Scientist: The target is a YwqK family antitoxin from a Gammaproteobacteria toxin-antitoxin system, possibly just one domain of it.

Target sequence: MFFIVQDFYASGEKRTEPFLVSDIEKAKQDNFDLLSYDQMAINGLLITWFNNGQVERKGVFDQGKRKGLWVTWYDNGQKRSSGHYKNGLKEGTWTVWYQSGNRMQKGYFQADRREGVWIYWYDINGKKKEAGRYNDDYRVERWNYWNDKGSLVKSEIKETDAEGNATL

Starting minibinder sequence: MIYLKFEGLPLEINEKGAGSFIIPLIKNKKKAKKAIKFIKKKKKKDKKFFKYLKEIYKILKKQLKGEITEDNFSKKALKKKK

This is the structural model for those sequences.
């Protein structure tokens, strides 16, 4: 049996659009205000709002697991994160931004694990901070590090074992 | 917290600081029409919870129109409004 839930701020502004849940027991727990939406067995679209009326997050759940495109924002309307979920796990290209609108990081996930090329940037000037490759969440191969003036200050080769684990 | 009972279906309004409501998805049109009449009457009488009852009324009307269903991927049920 499905239930419709909608949350509000103390001021009376909507916190969410109406959303569907399949598990009334979780939705009625005493700590409902403290539950993450991942704990509410949501089915379908979730949209949440900041108190100032700006969108906070938007995405779809399938039986309590995130799927497809998910986007979050800062309360100034700038994007905070964007990427896809498959069966509740991060999948494909993900981008995270600073509140300024500058990119913070970008790379790939496979089943919630970082894979392939990852790039990190400074906020202050938008220049690269560090970049390299991941395999199964471990940094591998060459990693480059820059200072906030854009100069390369460190380059190292990450050693891994046959299972992709980092070595000292 | 207000507990509104209609034909054995609990209807709760959580009065915690954030405020929230939980209502059942009513598939039967006859029951949905009865729930709408009940909420409309309650909305006229209850000033403390009027804002929540107003939103519940809108949701029940959407359910009756088939805009909110178990198939929550419906574009009609999932359209954003500002």
């Amino acid at each position: 049996m499905f239930f419709i839930v909608q949350d509000f701020y103390a001021s009376g502004e909507k916190r969410t659009e109406p959303f569907l849940v399949s598990d009334i027991e979780k939705a009625k727990q005493d700590n409902f205000d403290l539950l993450s939406y991942d704990q509410m067995a949501i089915n379908g679209l979730l949209i949440t709002w900041f108190n100032n009326g700006q969108v906070e997050r938007k995405g779809v759940f399938d039986q309590g697991k995130r799927k497809g495109l998910w986007v979050t924002w800062y309360d100034n309307g700038q994007k905070r994160s964007s990427g896809h979920y498959k069966n509740g796990l991060k999948e494909g290209t993900w981008t995270v931004w600073y509140q300024s609108g500058n990119r913070m990081q970008k790379g790939y996930f496979q089943a919630d694990r970082r894979e392939g090329v990852w790039i990190y940037w400074y906020d202050i000037n938008g220049k690269k901070k560090e970049a390299g490759r991941y395999n199964d969440d471990y940094r591998v191969e060459r990693w480059n590090y820059w200072n906030d003036k854009g100069s390369l200050v460190k380059s190292e080769i990450k050693e891994t074992d046959a299972e992709g684990n980092a070595t000292l | 917290m207000i507990y509104l009972k209609f034909e054995g279906l609990p209807l709760e309004i959580n009065e915690k600081g954030a405020g929230s409501f939980i209502i059942p998805l009513i598939k039967n049109k006859k029951k949905a029409k009865k729930a709408i009449k009940f909420i409309k009457k309650k909305k006229k009488k209850d000033k403390k919870f009027f804002k929540y009852l107003k939103e519940i009324y809108k949701i029940l009307k959407k359910q009756l129109k088939g805009e909110i269903t178990e198939d929550n991927f419906s574009k009609k049920a999932l359209k954003k409004k500002k």

Colleague: All structures and effects on binding here are predicted by a model, not measured in a laboratory.

Scientist: The first trial is L78G, in the binder's third helix, where Leu78 rests against the target's Leu45. What happens?

Colleague: It is about level with the start by the score, so the start remains the incumbent. Gly78 only grazes the target's Lys58. The leucine's contact seems dispensable here.

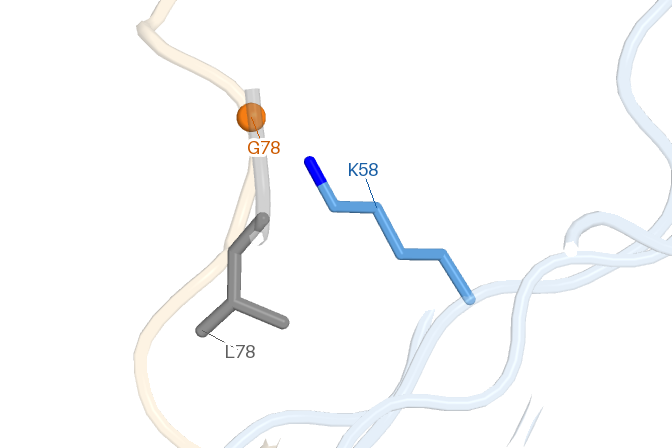
L78G near the target's Lys58, with the old binder overlaid on the new pose; in close-ups, old side chains are gray, new ones orange and target residues blue. Here and below, any dashes link polar atoms that lie close in one sampled model; a bond that most other predictions lack is treated as absent in the text.

Scientist: What about E12I, in the second strand? The binder's Glu12 lies against the target's Lys28 and forms a salt bridge with it.

Colleague: That is superior by the score and becomes the incumbent. Yet Ile12 has no steady target contact, and the binder's Gln63 leaves the target's Ile4. The contacts don't explain the gain, though isoleucine's preference for strands might help.

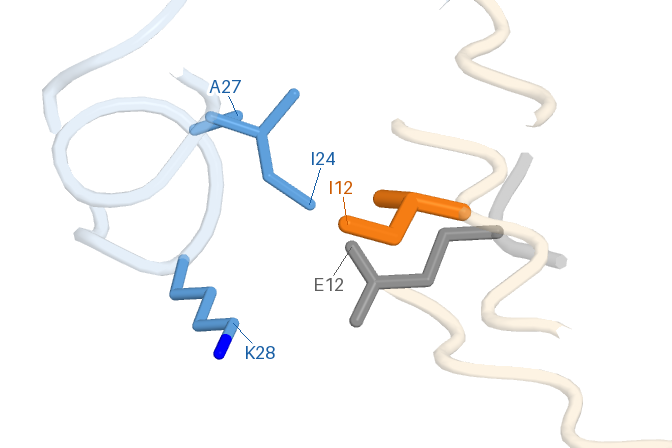
E12I with the target's Ile24, Ala27 and Lys28.

Scientist: Next come P10E and E70K together. The binder's Pro10, in the second strand, has no lasting contact, while Glu70, in a loop, touches the target's Phe2.

Colleague: The pair is superior by the score, and both carry forward. Glu10 forms a salt bridge with the target's Lys28, and Lys70 still touches Phe2. The binder's Ile12 gains the target's Phe32, and its Lys80 pairs with Glu17, though some packing on the target's Val5 and Asp7 goes. Restoring a charge partner for Lys28 may help, but neither mutation is tested alone.

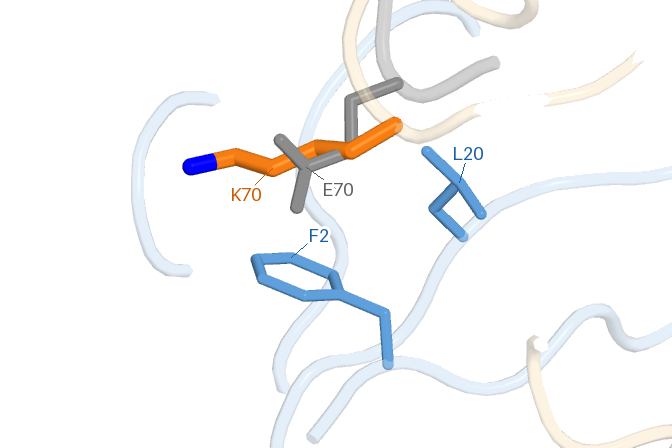
E70K with the target's Phe2 and Leu20.

Scientist: And K80H? That third-helix lysine now has the salt bridge to the target's Glu17.

Colleague: The score is essentially unchanged, and the incumbent stays. His80 lies against the target's Ile47 instead, while the binder's Ile22 loses Phe32. Either the new contact compensates or the bridge contributes little.

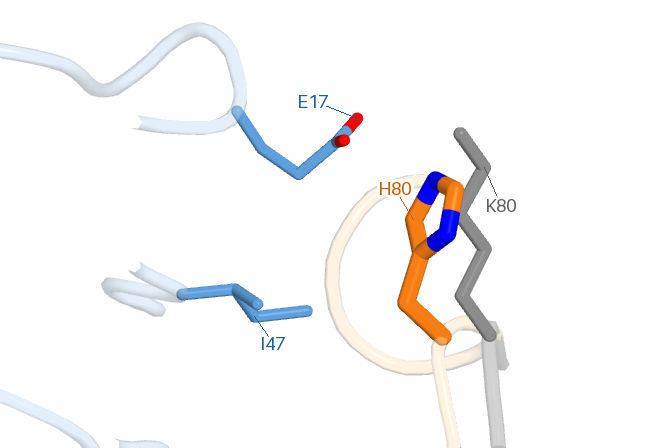
K80H with the target's Glu17 and Ile47.

Scientist: Suppose K80M replaces that same bridging lysine, alongside A18V. The binder's Ala18, in the third strand, only brushes the target's Phe8, Tyr9 and Ala10.

Colleague: Another tie by the score, so neither is kept. Val18 just skims Phe8, and Met80 has no steady partner. Together with the histidine result, this suggests the bridge to Glu17 is optional.

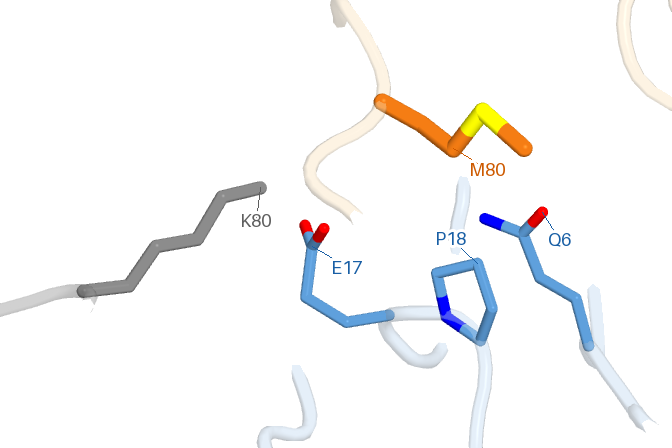
K80M with the target's Gln6, Glu17 and Pro18, the old binder overlaid on the new pose.

Scientist: How does S20T fare? The binder's Ser20, in the third strand, hydrogen-bonds to the target's Asp7 and touches Phe32.

Colleague: It comes out even by the score and is not adopted. Thr20 preserves both interactions, presumably because it also carries a hydroxyl. The binder's Ala77 and Lys80 lose their contacts with the target's Leu45 and Glu17 at no evident cost.

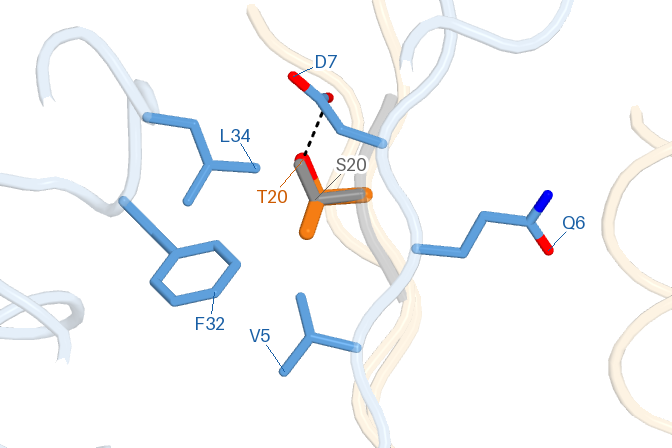
S20T with target residues including Asp7 and Phe32.

Scientist: Now E10G, K16M and K51S. The binder's Glu10 pairs with the target's Lys28, loop residue Lys16 grazes Ala10, and Lys51, in the second helix, sits against Gly12.

Colleague: This is far inferior by the score, and the incumbent stands. None of the new residues holds a steady contact, and the binder's Ile12 loses the target's Phe32. Removing the Lys28 bridge and putting flexible glycine in a strand are plausible causes, but the blame can't be divided among the mutations.

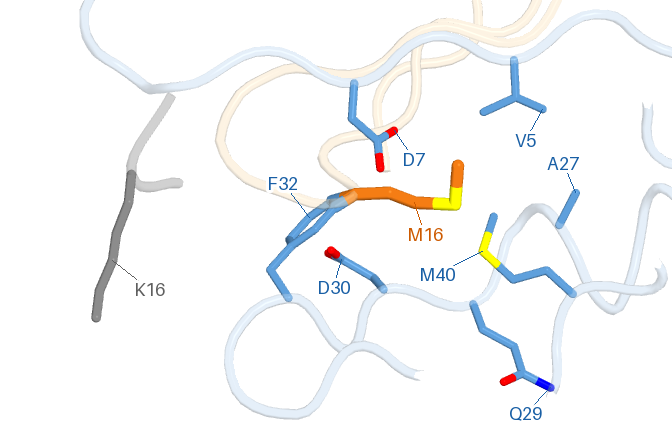
K16M with target residues including Asp7, Asp30 and Phe32, the old binder overlaid on the new pose.

Scientist: What of S74E, in the third helix? The binder's Ser74 makes only glancing contact with the target's Gly44.

Colleague: The score hardly moves, so serine stays. Glu74 finds no stable partner. The binder's Lys70 and Ala77 gain the target's Leu20 and Val60, while contacts with Phe32 and Glu17 lapse, so the shifts may simply cancel.

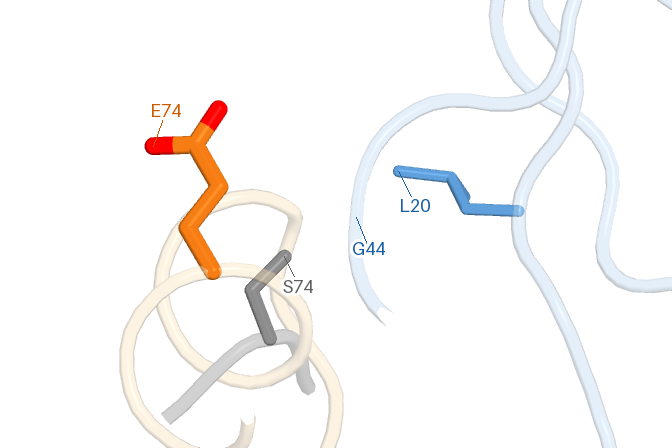
S74E with the target's Leu20 and Gly44.

Scientist: Then G19P, in the third strand. The binder's Gly19 shares a backbone hydrogen bond with the target's Phe8.

Colleague: By the score it is superior, making it the new incumbent. Pro19 keeps the bond, which its carbonyl can accept, and now also packs against Phe8. The binder's Lys51 and Lys80 lose contacts with the target's Gly12 and Glu17. The likely benefit is a nonpolar side chain against the aromatic ring, where glycine offers none.

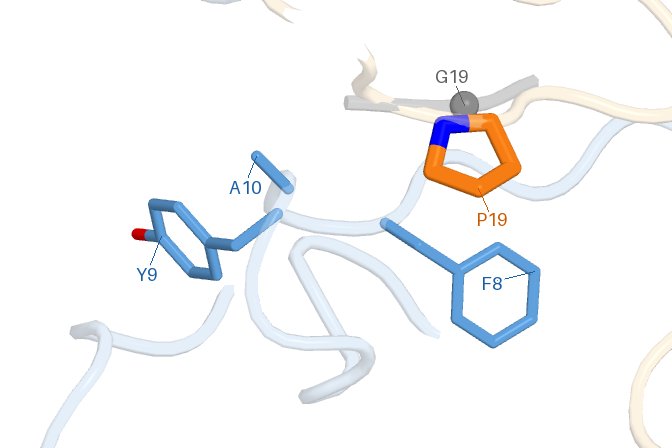
G19P with the target's Phe8, Tyr9 and Ala10.

Scientist: And P19A, replacing the proline that both bonds to and lies against the target's Phe8?

Colleague: The two are comparable by the score, and proline is retained. Ala19 makes the same bond and packing contact. That suggests a small side chain is enough, without proline's rigid ring.

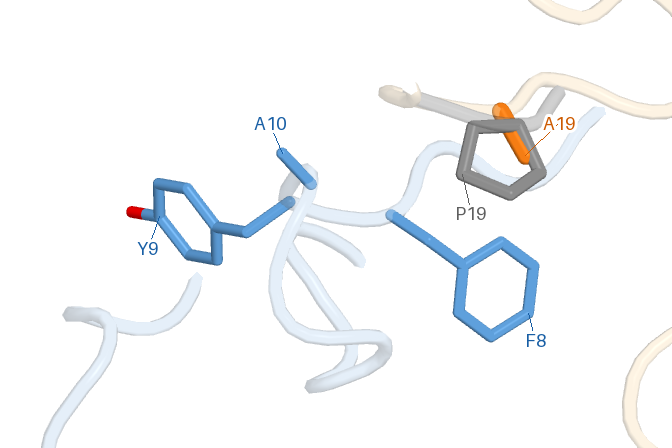
P19A with the target's Phe8, Tyr9 and Ala10.

Scientist: S20T comes up again on this incumbent, where the binder's Ser20 hydrogen-bonds to the target's Asp7 and packs against both Asp7 and Phe32.

Colleague: Once more the score is level, and serine remains. Thr20 keeps the hydrogen bond and the Phe32 contact but no longer packs against Asp7. Either small hydroxyl residue appears to serve.

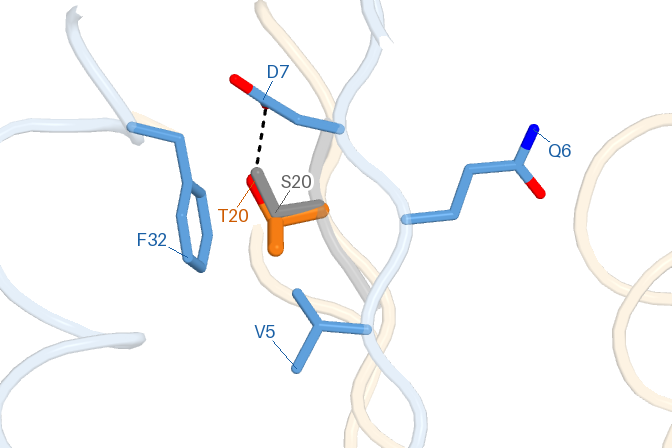
S20T with the target's Val5, Gln6, Asp7 and Phe32.

Scientist: What does A18E do? The binder's Ala18 now nestles against the target's Tyr9 and Ala10.

Colleague: It makes no appreciable difference to the score and isn't kept. Glu18 holds those contacts and adds a salt bridge to the target's Arg15, while the binder's Leu25 slips off Ile4. Exposed salt bridges often yield little, since water already satisfies both charges.

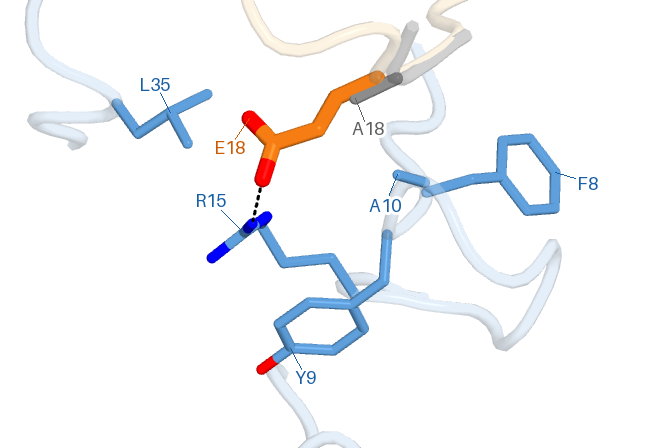
A18E with target residues including Tyr9, Ala10 and Arg15.

Scientist: Now A18E is combined with F21I and F73V. The binder's Ala18 touches the target's Tyr9 and Ala10. Phe21, in the third strand, bonds to the Gln6 backbone and packs against Gln6 and Phe8. Phe73, in a loop, contacts Ile4, Pro18 and Phe19.

Colleague: The combination is superior by the score, and all three enter the incumbent. Glu18 again reaches the target's Arg15, Ile21 keeps the phenylalanine's interactions, and Val73 touches Ile4, Phe19 and Leu20. The binder's Tyr52 also gains the target's Gly12. Since A18E alone is neutral, the gain probably involves one or both smaller hydrophobic residues, which may let the surfaces fit more snugly.

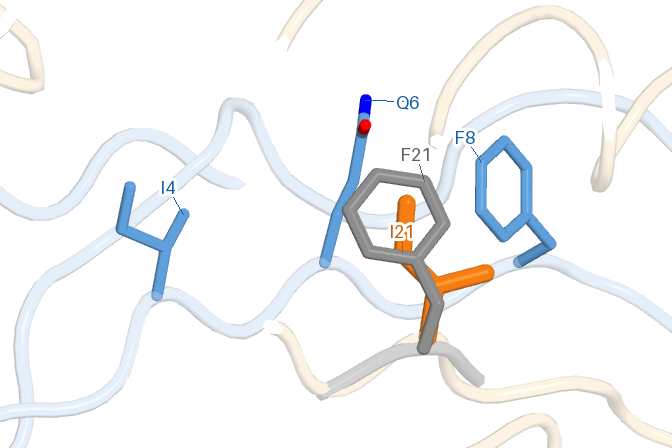
F21I with the target's Ile4, Gln6 and Phe8.

Scientist: How about E10D, P24M and E55M? The binder's Glu10 bridges to the target's Lys28, Pro24 in the third strand rests on Phe3, and Glu55 in the second helix brushes Gln6 and Phe8.

Colleague: That set is much inferior by the score and is dropped. Asp10 loses the bridge, perhaps because it is too short. Met24 makes a backbone hydrogen bond with the target's Ile4 but gives up Phe3, and Met55 merely grazes Gln6. The binder's Ile22 also loses the target's Ile24 and Lys28. Contact with that target helix seems to suffer, though no single mutation can be blamed.

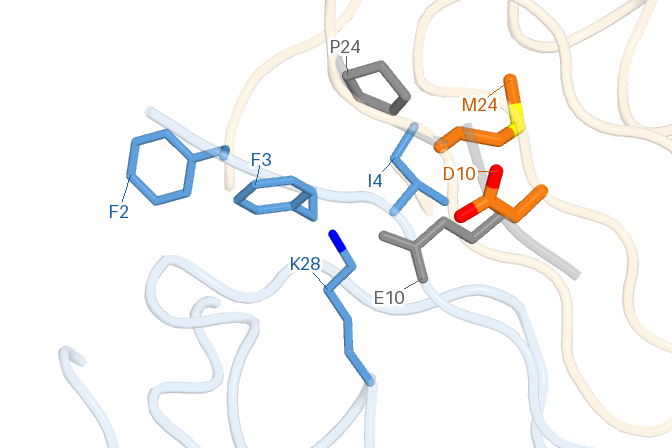
P24M and E10D with the target's Phe2, Phe3, Ile4 and Lys28.

Scientist: Take I21K alone. The binder's Ile21 has the backbone bond to the target's Gln6 and packs against Gln6 and Phe8.

Colleague: It is far inferior by the score, so isoleucine stays. The model cannot place this binder with confidence, leaving no reliable contacts to describe. Phenylalanine and isoleucine both fit here, so I infer that the site needs a hydrophobic residue and that burying a charge beside Phe8 is costly.

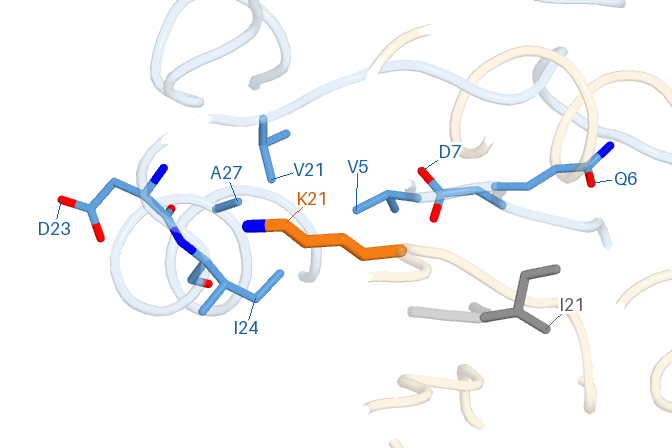
I21K laid onto the earlier design's pose, with target residues including Val5, Gln6 and Asp7.

Scientist: What about I23W with P24I, further along that strand? The binder's Ile23 bonds to the backbone of the target's Ile4, and Pro24 lies on Phe3.

Colleague: By the score they are greatly inferior, and neither is retained. Trp23 keeps the backbone bond, and the binder's Ile24 touches the target's Met1 and Phe3. However, the binder's Ile21 loses packing on Gln6, Val73 leaves Ile4, and Lys51 loses a hydrogen bond to Gly12. Tryptophan's bulk may push neighbours aside, although losing the proline could also matter.

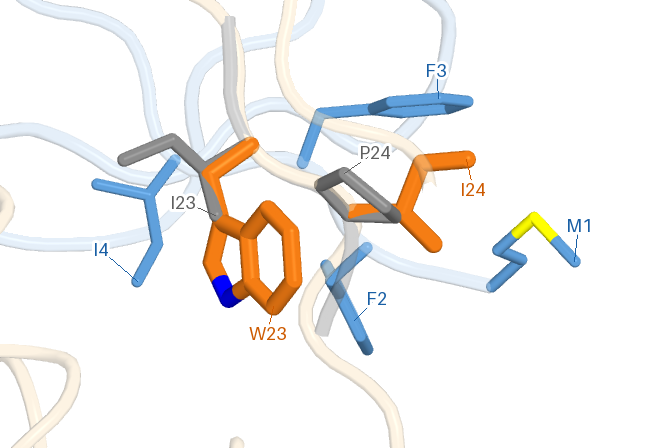
P24I and I23W with the target's Met1, Phe2, Phe3 and Ile4.

Scientist: And I22E? The binder's Ile22, also in the third strand, sits against the target's Phe3, Ile24 and Lys28.

Colleague: That one is inferior by the score, and the incumbent holds. Of those partners, Glu22 keeps only Ile24, and it forms no salt bridge with Lys28. The binder's Gln63 regains the target's Ile4, which isn't enough. This patch probably wants nonpolar carbon, even beside a lysine.

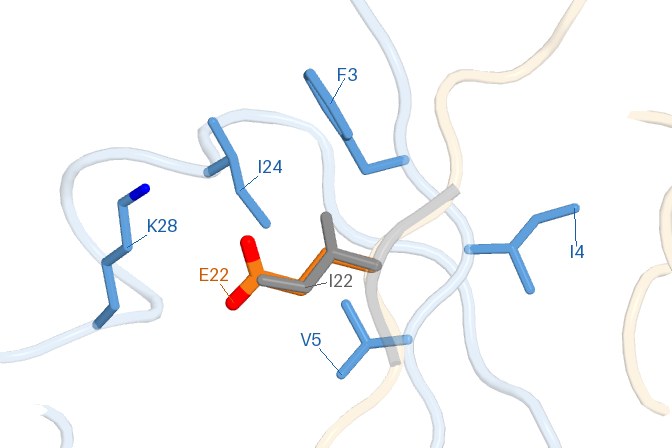
I22E with target residues including Phe3, Ile24 and Lys28.

Scientist: Consider I23Y with K81Y. The binder's Ile23 makes that backbone bond to the target's Ile4, while Lys81, in the third helix, has no steady contact.

Colleague: The result is far inferior by the score, so both are discarded. Tyr23 keeps the bond and packs against Ile4, and Tyr81 meets the target's Leu45, Lys58, Val60 and Leu69. Despite these gains, the binder's Val73 loses Ile4 and Phe19, and Ser74 loses Leu45. Both large aromatics at position 23 coincide with Val73 leaving Ile4, which suggests crowding, though neither is tested alone.

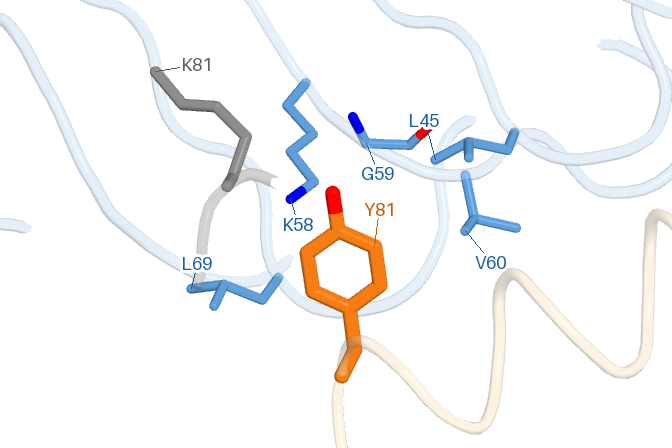
K81Y with target residues including Leu45, Lys58, Val60 and Leu69, the old binder overlaid on the new pose.

Scientist: Which design is best overall?

Colleague: The incumbent carrying P10E, E12I, A18E, G19P, F21I, E70K and F73V. It is far superior to the start by the score, and its predicted interface is confident.

Final sequence: MIYLKFEGLELIINEKGEPSIIIPLIKNKKKAKKAIKFIKKKKKKDKKFFKYLKEIYKILKKQLKGEITKDNVSKKALKKKK

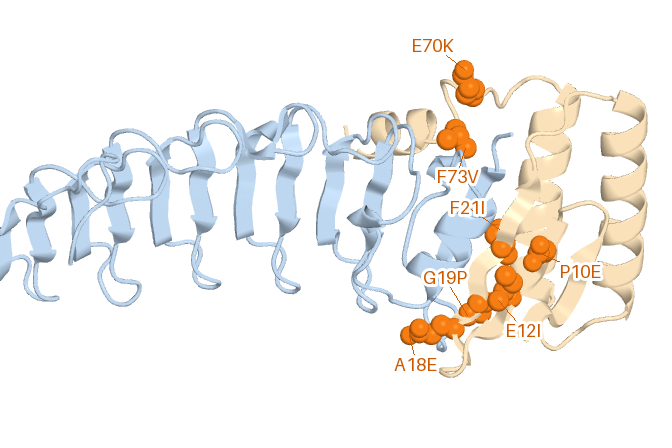
The final complex, with the target pale blue, the binder pale orange and side chains that differ from the start as orange spheres.

Scientist: So what does this target want from a binder?

Colleague: The predictions favor a strand paired with the target's own, with binder positions 19, 21, 23 and 25 bonding to the backbones of Phe8, Gln6, Ile4 and Phe2. Along it, they favor proline or alanine at 19, serine or threonine at 20 for the target's Asp7, and hydrophobic residues at 21 and 22, facing Phe8 and the Phe3 patch respectively.

With less certainty, since these change only in combinations, they favor glutamate at binder position 10 for the target's Lys28, isoleucine at 23, proline at 24, and valine at 73 against the target's Ile4, Phe19 and Leu20. Binder positions 18, 74, 78 and 80 look tolerant.

The predictions argue against lysine at 21, glutamate at 22 and probably bulky aromatics at 23. Extra salt bridges or contacts at the rim do not reliably improve predicted binding, so the hydrophobic packing around the paired strands comes first.